Engineer: The target is ClpS, the ATP-dependent Clp protease adapter protein of Neisseria meningitidis serogroup B: MTAQHQSDTLLHRLNTLPPKRYGVFLLNDDYTTMEFVVEILTEIFMLGQEQAVAVMLLVHHEGKGLCGTYTRDIAQTKQQQVMQRAKAEGHPLQCIVEEI

The starting antibody Fv, numbered sequentially along each chain, is: VH: EVQLVESGGGLVQPGGSLRLSCAASGFTFNHNFMNWVRQAPGKGLEWVGEIINFLGVVTTHYAESVKGRFTISRDDSKNSLYLQMNSLKTEDTAVYYCARFPFSFGRRDRGDNQVDPWGQGTTVTVSS VL: DIVMTQTPLSLSVTPGQPASISCKSSQSLQRSNGKHKLNWVLQKPGQSPQRLIYEASNRDSGVPDRFSGSGSGTDFTLKISRVEAEDVGVYYCMQIRPPYTFGQGTKLEIK

Modelled complex:
């Protein structure tokens, strides 16, 4: 068990590094309803009602609120689900993904 | 037609307690931030705290100067807002106003031109 | 807490002349959506406060168009193009990010 075993061990360690984390955020606007924002948070992000209301109020007060943290592909899927639902129901709600 | 009326002010000794009320007419509290703001004699305006109730979730925030001593509550069935003031200090002497501050989400659907009402104020004097 | 600083604290104006009030915040009041969480409030003598301007530049209903608000980030201005006798009172800027804070007030008087 020489250079090949050491190389395989190093490759295994590199392959097990945790993936980068991405936050999914909602942005404030004046037209999207409070009810719709809470619906998004509960149905797409699986937040409980108390957490969903807290995030919605944070978006109101700070302009932006973290909905959840995911790997890149999951974060992008969540963003797309929000944007598709908002478009279907006629809301201008914006959802962004940022590396955290 | 939109009106807020405060009541319950008076003279109280330091360390005492007092409960203020604010009655609304011409609108309902539903989905609005309700706020207390005070003005000490000859001084500027100071925010005291806010309350909102949405989907049964009650959220409050307080200014640091009153945290732990003051409690805001509301009774939406009576369209009334309350401020319970405990452990009063001479620095709490002020005219107390209640006010509605709008919530941004859905605001444009309710019209941008609505006035945010303030009440006429009720005077609290904390003095030995 | 966000500190709001108004200048001047007192202003004496001849009727028909313009007036300008500055408000500076210790932190940016601009949110991710480009809106500014800054209001202007007037307290006329013997009256309760009333909002004049919301989101830095939007007049409330019934506010005369001689009032205008402008600014961004940390620097905001209220202008009155032609001061009238009914404009006397104390003007406050107010930021609406909890804990909400007010400027010290600017007292407007007629010469």
């Amino acid at each position: 068990m020489t250079a090949q075993h050491q190389s395989d061990t190093l490759l295994h360690r590199l392959n097990t590094l945790p993936p980068k984390r991405y936050g999914v955020f909602l942005l404030n606007d004046d037209y999207t309803t409070m009810e719709f924002v809470v619906e998004i948070l509960t149905e797409i992000f699986m937040l409980g009602q108390e957490q969903a209301v807290a995030v919605m109020l944070l978006v109101h007060h700070e302009g932006k609120g973290l909905c959840g943290t995911y790997t890149r592909d999951i974060a992008q899927t969540k963003q797309q689900q929000v944007m598709q639902r908002a478009k279907a129901e006629g809301h201008p709600l914006q959802c962004i993904v940022e590396e955290i | 037609e939109v009106q807020l009326v405060e009541s319950g002010g008076g003279l109280v000794q330091p360390g005492g307690s007092l409960r203020l009320s604010c009655a609304a007419s011409g609108f309902t509290f539903n989905h609005n931030f309700m706020n207390w703001v005070r003005q000490a004699p000859g001084k500027g305006l100071e925010w005291v705290g806010e309350i909102i109730n949405f989907l049964g979730v009650v959220t409050t925030h307080y200014a640091e100067s009153v945290k732990g001593r003051f409690t805001i509550s509301r009774d939406d069935s009576k369209n009334s807002l309350y401020l319970q003031m405990n452990s009063l200090k001479t620095e709490d002497t002020a005219v107390y106003y209640c006010a509605r501050f709008p919530f941004s989400f859905g605001r444009r659907d309710r019209g941008d031109n609505q006035v945010d009402p303030w009440g006429q104020g009720t005077t609290v004097t904390v003095s030995s | 807490d966000i500190v709001m600083t108004q200048t001047p604290l007192s202003l004496s104006v001849t009727p028909g002349q313009p007036a300008s009030i500055s408000c500076k915040s210790s932190q940016s009041l601009q949110r991710s959506n480009g809106k500014h969480k800054l209001n202007w409030v007037l307290q006329k003598p013997g009256q309760s406060p009333q909002r004049l301007i919301y989101e830095a530049s939007n007049r409330d209903s019934g506010v005369p168009d001689r009032f205008s608000g402008s600014g961004s980030g940390t620097d905001f201005t209220l202008k009155i193009s032609r001061v009238e006798a009914e404009d006397v009172g104390v003007y406050y800027c107010m930021q609406i990010r909890p804990p909400y804070t007010f400027g010290q007030g600017t007292k407007l008087e007629i010469k």

Analyst: All structures and binding outcomes here are computed predictions, not measurements.

Engineer: With H: and L: marking the heavy and light chains, and target residues unprefixed, what does H:F103I/H:S104G do?

Analyst: Predicted stability is unchanged, so the starting design remains the template. Both original CDR-H3 residues only graze H60. H:I103 gains a backbone hydrogen bond to it and H:G104 brushes M34 and H60, without net benefit.

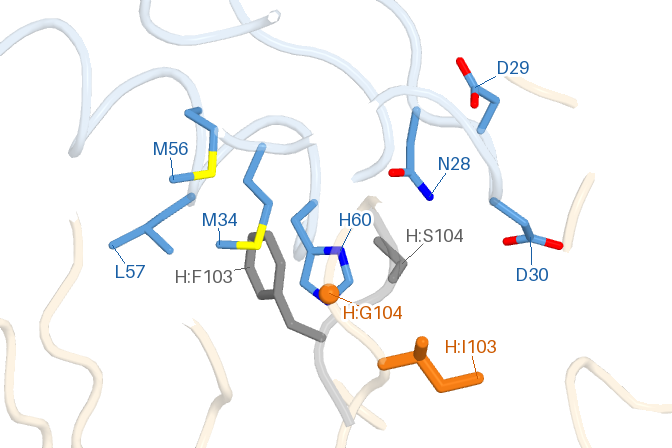
H:F103I/H:S104G near M34 and H60, with old side chains gray, new ones orange and target residues blue. In every panel, a dashed line is a polar contact in that particular model; the text counts only contacts that most of the models share.

Engineer: What about H:F105I?

Analyst: It is predicted to be neutral and is not kept. Phenylalanine rests against D29, T32, M34 and V37, while isoleucine meets M34 and H60, apparently an even trade.

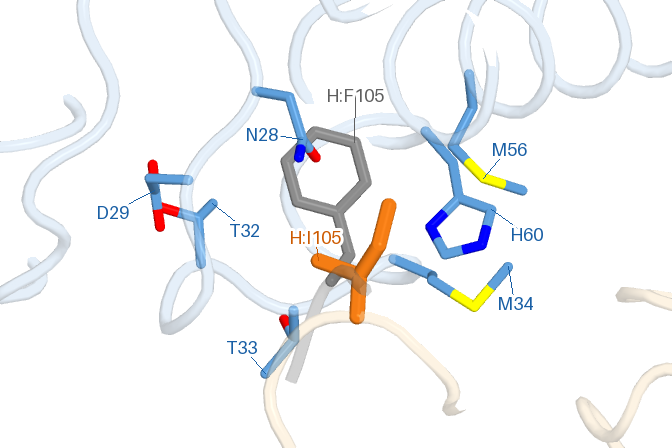
H:F105I near T32, M34 and H60.

Engineer: And H:L55W, in CDR-H2?

Analyst: The modelled complex is about as stable, so leucine stays. Tryptophan preserves the V38 contact and the backbone hydrogen bond to Q49. It also reaches E35, but H:T59 loses contact with L57.

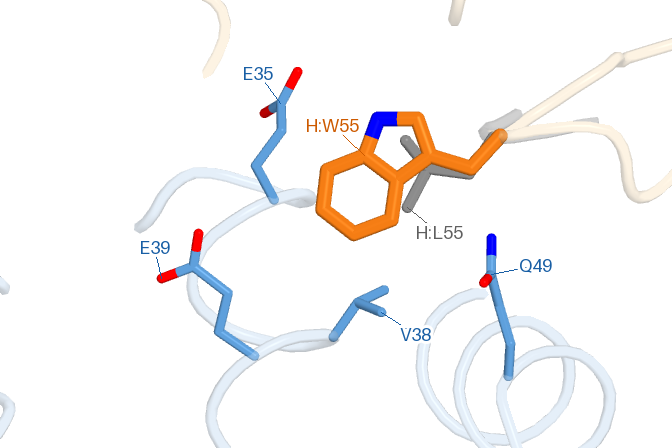
H:L55W near E35, V38 and Q49.

Engineer: How does H:F105M/L:S32G fare?

Analyst: This variant is predicted to stabilize the complex and becomes the template. Methionine retains M34 and V37 and exchanges D29 and T32 for M56, V59 and H60; its flexible chain may fit this largely hydrophobic patch better than a ring or branched group. L:S32 only skimmed L27 and G63, whereas glycine hydrogen-bonds to E62, backbone to backbone. H:S104 also gains bonds to N28 and H60. Either mutation could be responsible.

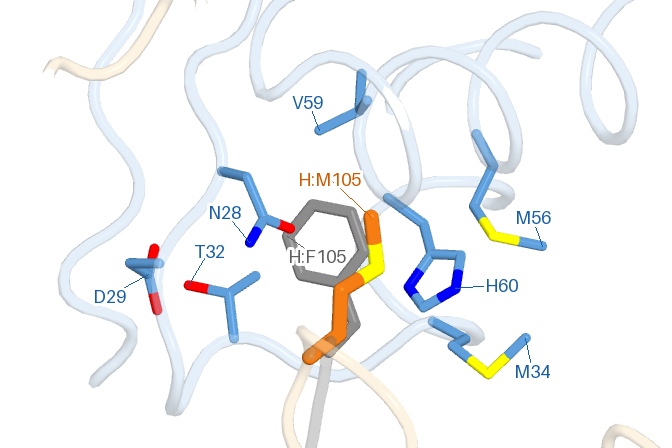
H:F105M near M34, M56, V59 and H60.

Engineer: What does H:F33L/H:V57L do?

Analyst: It is predicted to destabilize the complex and is dropped. H:F33 lies against L57, H60 and H61, while leucine hardly reaches the histidines. H:L57 keeps valine's contacts with Q49, E50 and V53, so the missing ring is the likelier cause, though it is not isolated.

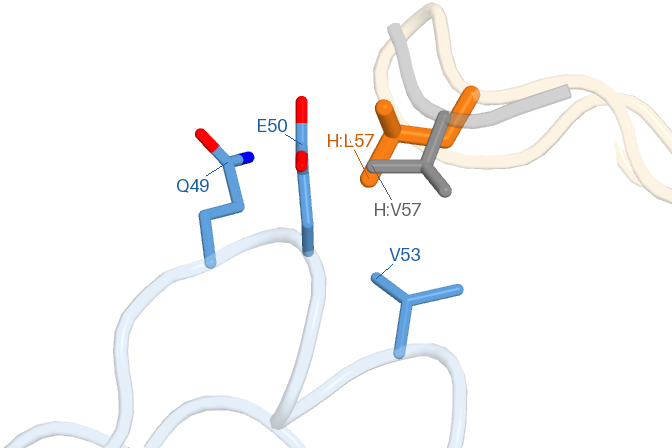
H:V57L near Q49, E50 and V53.

Engineer: And H:V57N/L:R97K?

Analyst: Strong destabilization is predicted. Of valine's partners, asparagine keeps only V53, whereas lysine preserves arginine's salt bridge to E62. The hydrogen bonds from H:L55 to Q49 and H:E50 to H61 also vanish. A polar amide may suit valine's site poorly, though lysine could contribute.

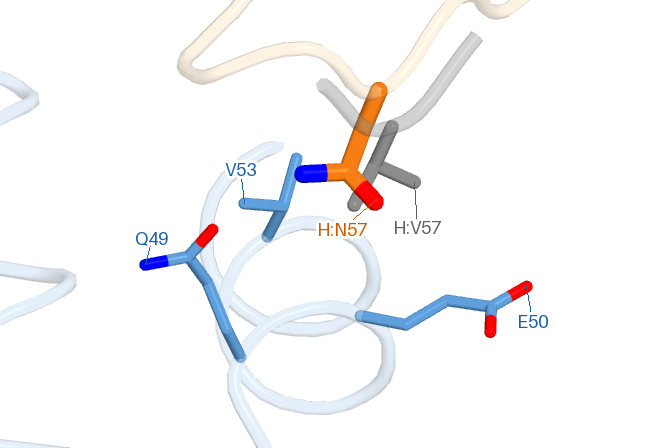
H:V57N near Q49, E50 and V53.

Engineer: What happens with H:P102N?

Analyst: The complex is predicted to be destabilized. Proline scarcely contacts H60 and asparagine has no lasting partner, but H:F103 leaves M34 and H:S104 loses its backbone bond to N28. Proline's rigidity may help shape the loop.

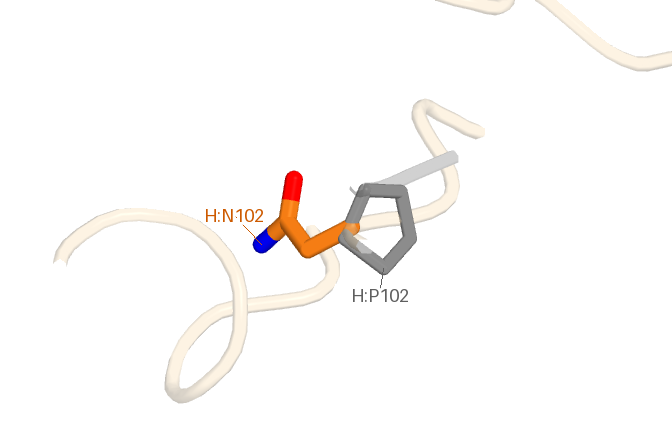
H:P102N, with no target residue close enough to draw.

Engineer: How about H:L55S/H:S104L?

Analyst: The pair is predicted to destabilize the complex greatly. H:S55 gives up leucine's V38 packing and backbone bond to Q49. H:L104 touches M34 and H60 but sacrifices serine's hydrogen bonds to N28 and H60. Both losses plausibly matter.

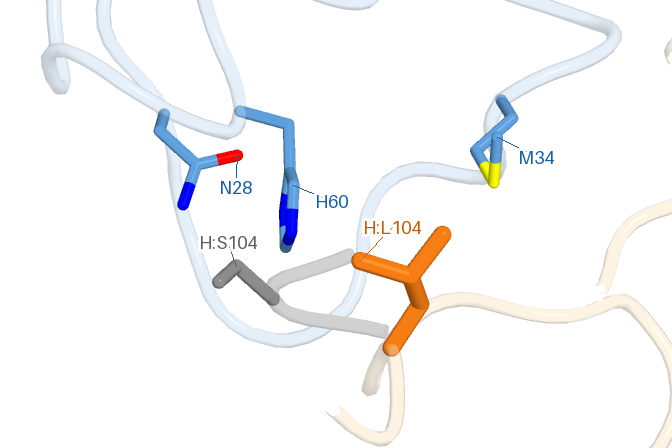
H:S104L near N28, M34 and H60.

Engineer: And H:S104G/L:N33D?

Analyst: Destabilization is predicted, so the template stands. Glycine loses serine's bonds to N28 and H60. L:N33 hydrogen-bonds to the backbones of N28 and G63, while aspartate here merely rests against G63.

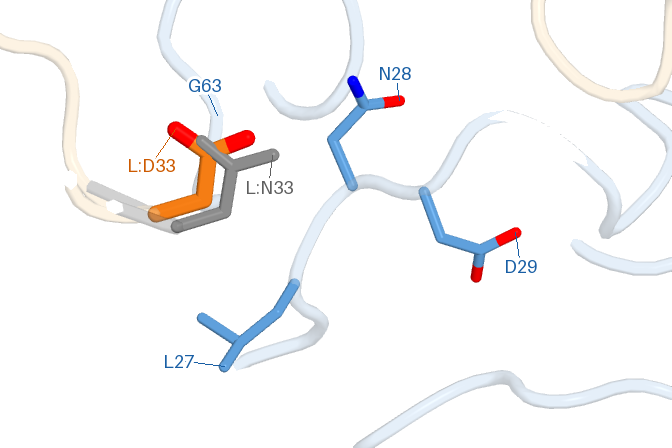
L:N33D near N28 and G63.

Engineer: What does L:N33D do alone?

Analyst: Predicted stability holds level, and the template is unchanged. Aspartate loses the G63 contacts but touches and hydrogen-bonds to N28. This implicates H:S104G in the previous variant. That mutation was tolerated alongside H:F103I, perhaps because serine had not yet formed its bonds.

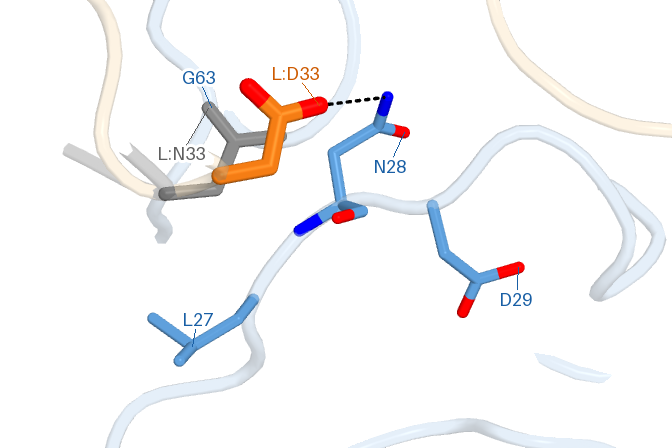
L:N33D near L27, N28, D29 and G63.

Engineer: What about H:R108Y?

Analyst: It is predicted to destabilize the complex. Arginine only grazed T33 and tyrosine settles against Y31, yet H:E50 loses its bond to H61, H:F103 its M34 contact and H:S104 its backbone bond to N28. The new packing seems to cost more elsewhere than it brings.

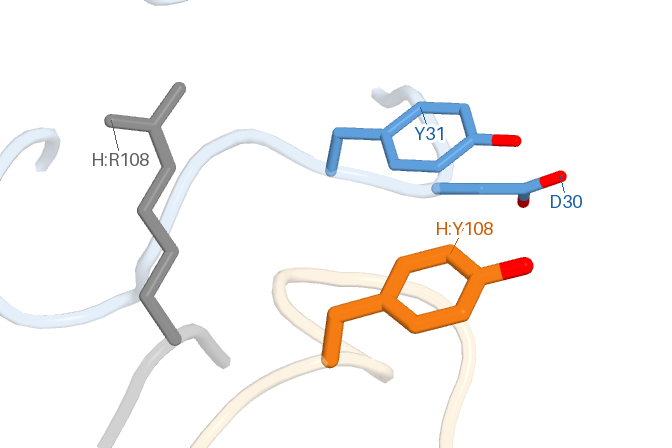
H:R108Y near D30 and Y31, with the old binder overlaid on the new pose.

Engineer: And L:N33D/L:P98L?

Analyst: Stabilization is predicted, making this the template. Aspartate hydrogen-bonds to N28 and touches G63, without asparagine's backbone bond there. Leucine meets H61, as proline did. Since L:N33D alone was neutral, leucine seems to help in this combination, but the contacts do not show why.

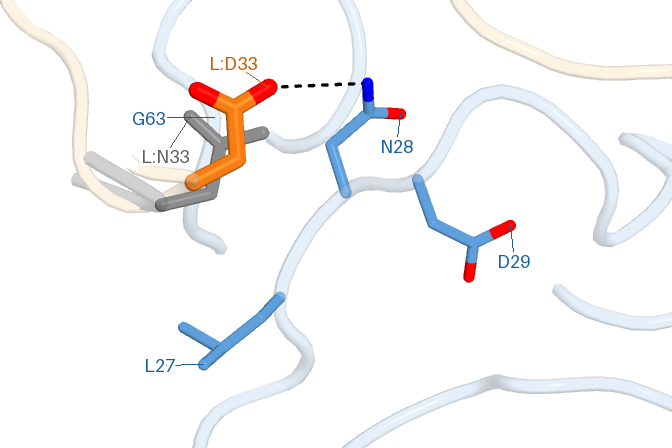
L:N33D beside N28 and G63.

Engineer: What comes of H:F103I/L:L98P?

Analyst: No appreciable change is predicted, so the template stays. Isoleucine keeps the M34 contact and adds H60, and the restored proline still meets H61. Elsewhere, H:G106 loses a backbone bond to M34.

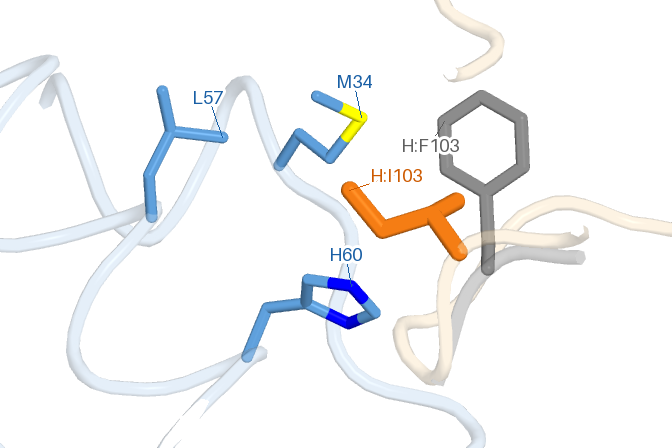
H:F103I near M34, L57 and H60.

Engineer: How does H:R107G fare?

Analyst: This mutation is predicted to destabilize the complex. Arginine only brushes T33, M34 and E35, and glycine only D30, but H:S104 loses bonds to N28 and H60. Glycine may make the loop too flexible.

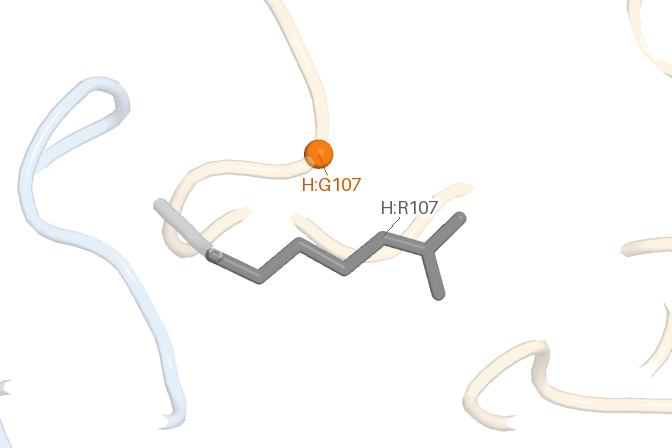
H:R107G, with the old binder overlaid on the new pose and no target residue close enough to draw.

Engineer: And H:D109R?

Analyst: It is predicted to stabilize the complex slightly and joins the template. Aspartate sat near the like-charged E35. Arginine lies against Y31 and T33 and hydrogen-bonds to H91 and the backbones of Y31 and G90. H:S104 loses some bonds, which may limit the gain.

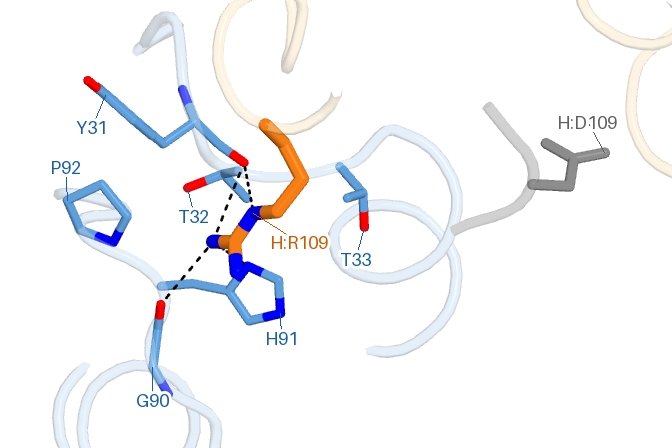
H:D109R near Y31, T33, G90 and H91, with the old binder overlaid on the new pose.

Engineer: What about H:R109G/H:G111P?

Analyst: The variant is predicted to be neutral and is set aside. H:G109 just skims D30 and Y31, and neither residue at H:111 has a steady partner. Arginine's bonds go, but H:R110 gains a salt bridge to E35. Removing the acid at H:109 may matter more than adding arginine, though the proline clouds that inference.

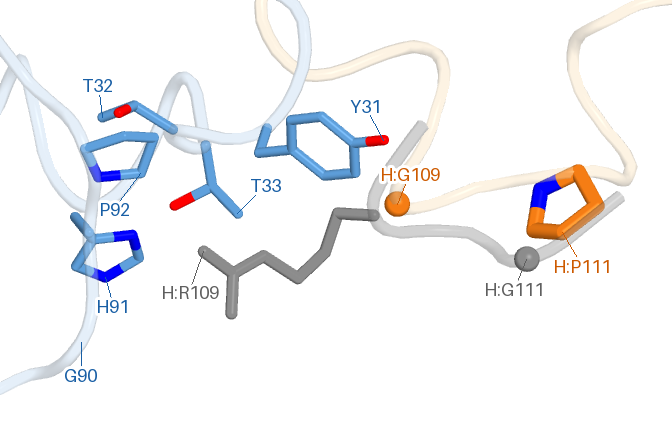
H:R109G/H:G111P with Y31, G90 and H91.

Engineer: What does H:F103I/L:L98P do on the current template?

Analyst: Here it is predicted to stabilize the complex, and it is kept. Isoleucine contacts M34 and H60 as phenylalanine did, proline replaces leucine against H61, and L:R97 regains packing with E62. These contacts explain little, but the pair was neutral before H:D109R, so background appears to matter.

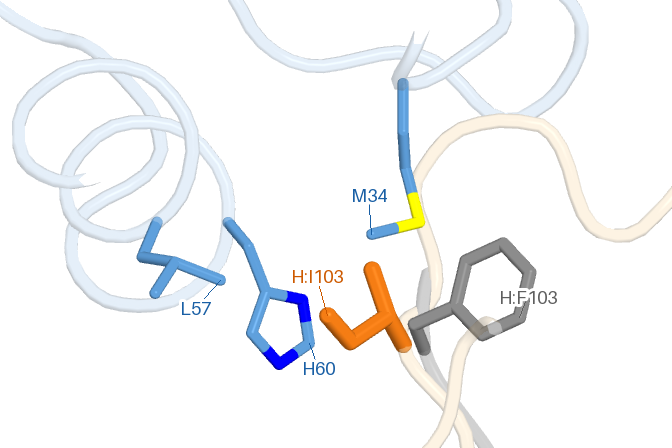
H:F103I beside M34, L57 and H60.

Engineer: Which design is best overall?

Analyst: The one carrying H:F103I/H:F105M/H:D109R/L:S32G/L:N33D, predicted to form a far more stable complex than the start: VH: EVQLVESGGGLVQPGGSLRLSCAASGFTFNHNFMNWVRQAPGKGLEWVGEIINFLGVVTTHYAESVKGRFTISRDDSKNSLYLQMNSLKTEDTAVYYCARFPISMGRRRRGDNQVDPWGQGTTVTVSS VL: DIVMTQTPLSLSVTPGQPASISCKSSQSLQRGDGKHKLNWVLQKPGQSPQRLIYEASNRDSGVPDRFSGSGSGTDFTLKISRVEAEDVGVYYCMQIRPPYTFGQGTKLEIK

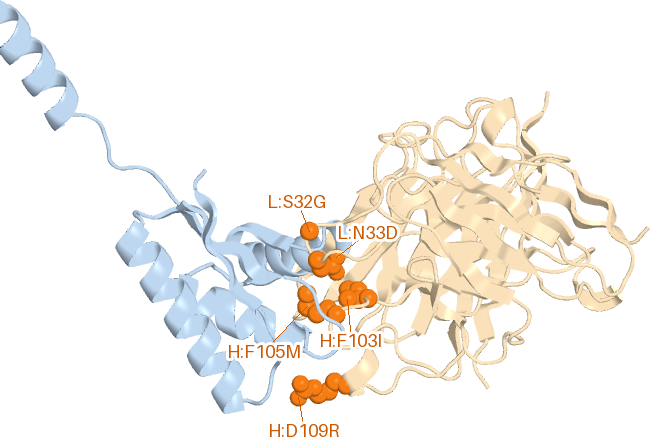
The final complex, with the target pale blue, the binder pale orange and side chains differing from the start as orange spheres.

Engineer: What does this target want from a binder?

Analyst: The predictions favor a hydrophobic center: flexible H:M105 against M34, V37, M56 and V59, with H:I103 alongside and aromatic H:F33 over L57, H60 and H61. In CDR-H2, the never-varied H:F54 and nonpolar side chains at H:55 and H:57 cover V38 and V53.

Around that center, they favor small, polar H:S104 for N28 and H60, backbone bonds from L:G32 and L:D33 to E62 and G63, and positive charges facing D30 (H:R107, H:R108, L:K35) and E62 (L:R97).

They argue against asparagine at H:102, glycine at H:107, tyrosine at H:108 and, mildly, an acid at H:109. Less certainly, because the evidence comes from paired mutations, they disfavor shrinking H:F33, replacing H:S104, or placing polar residues at H:55 and H:57.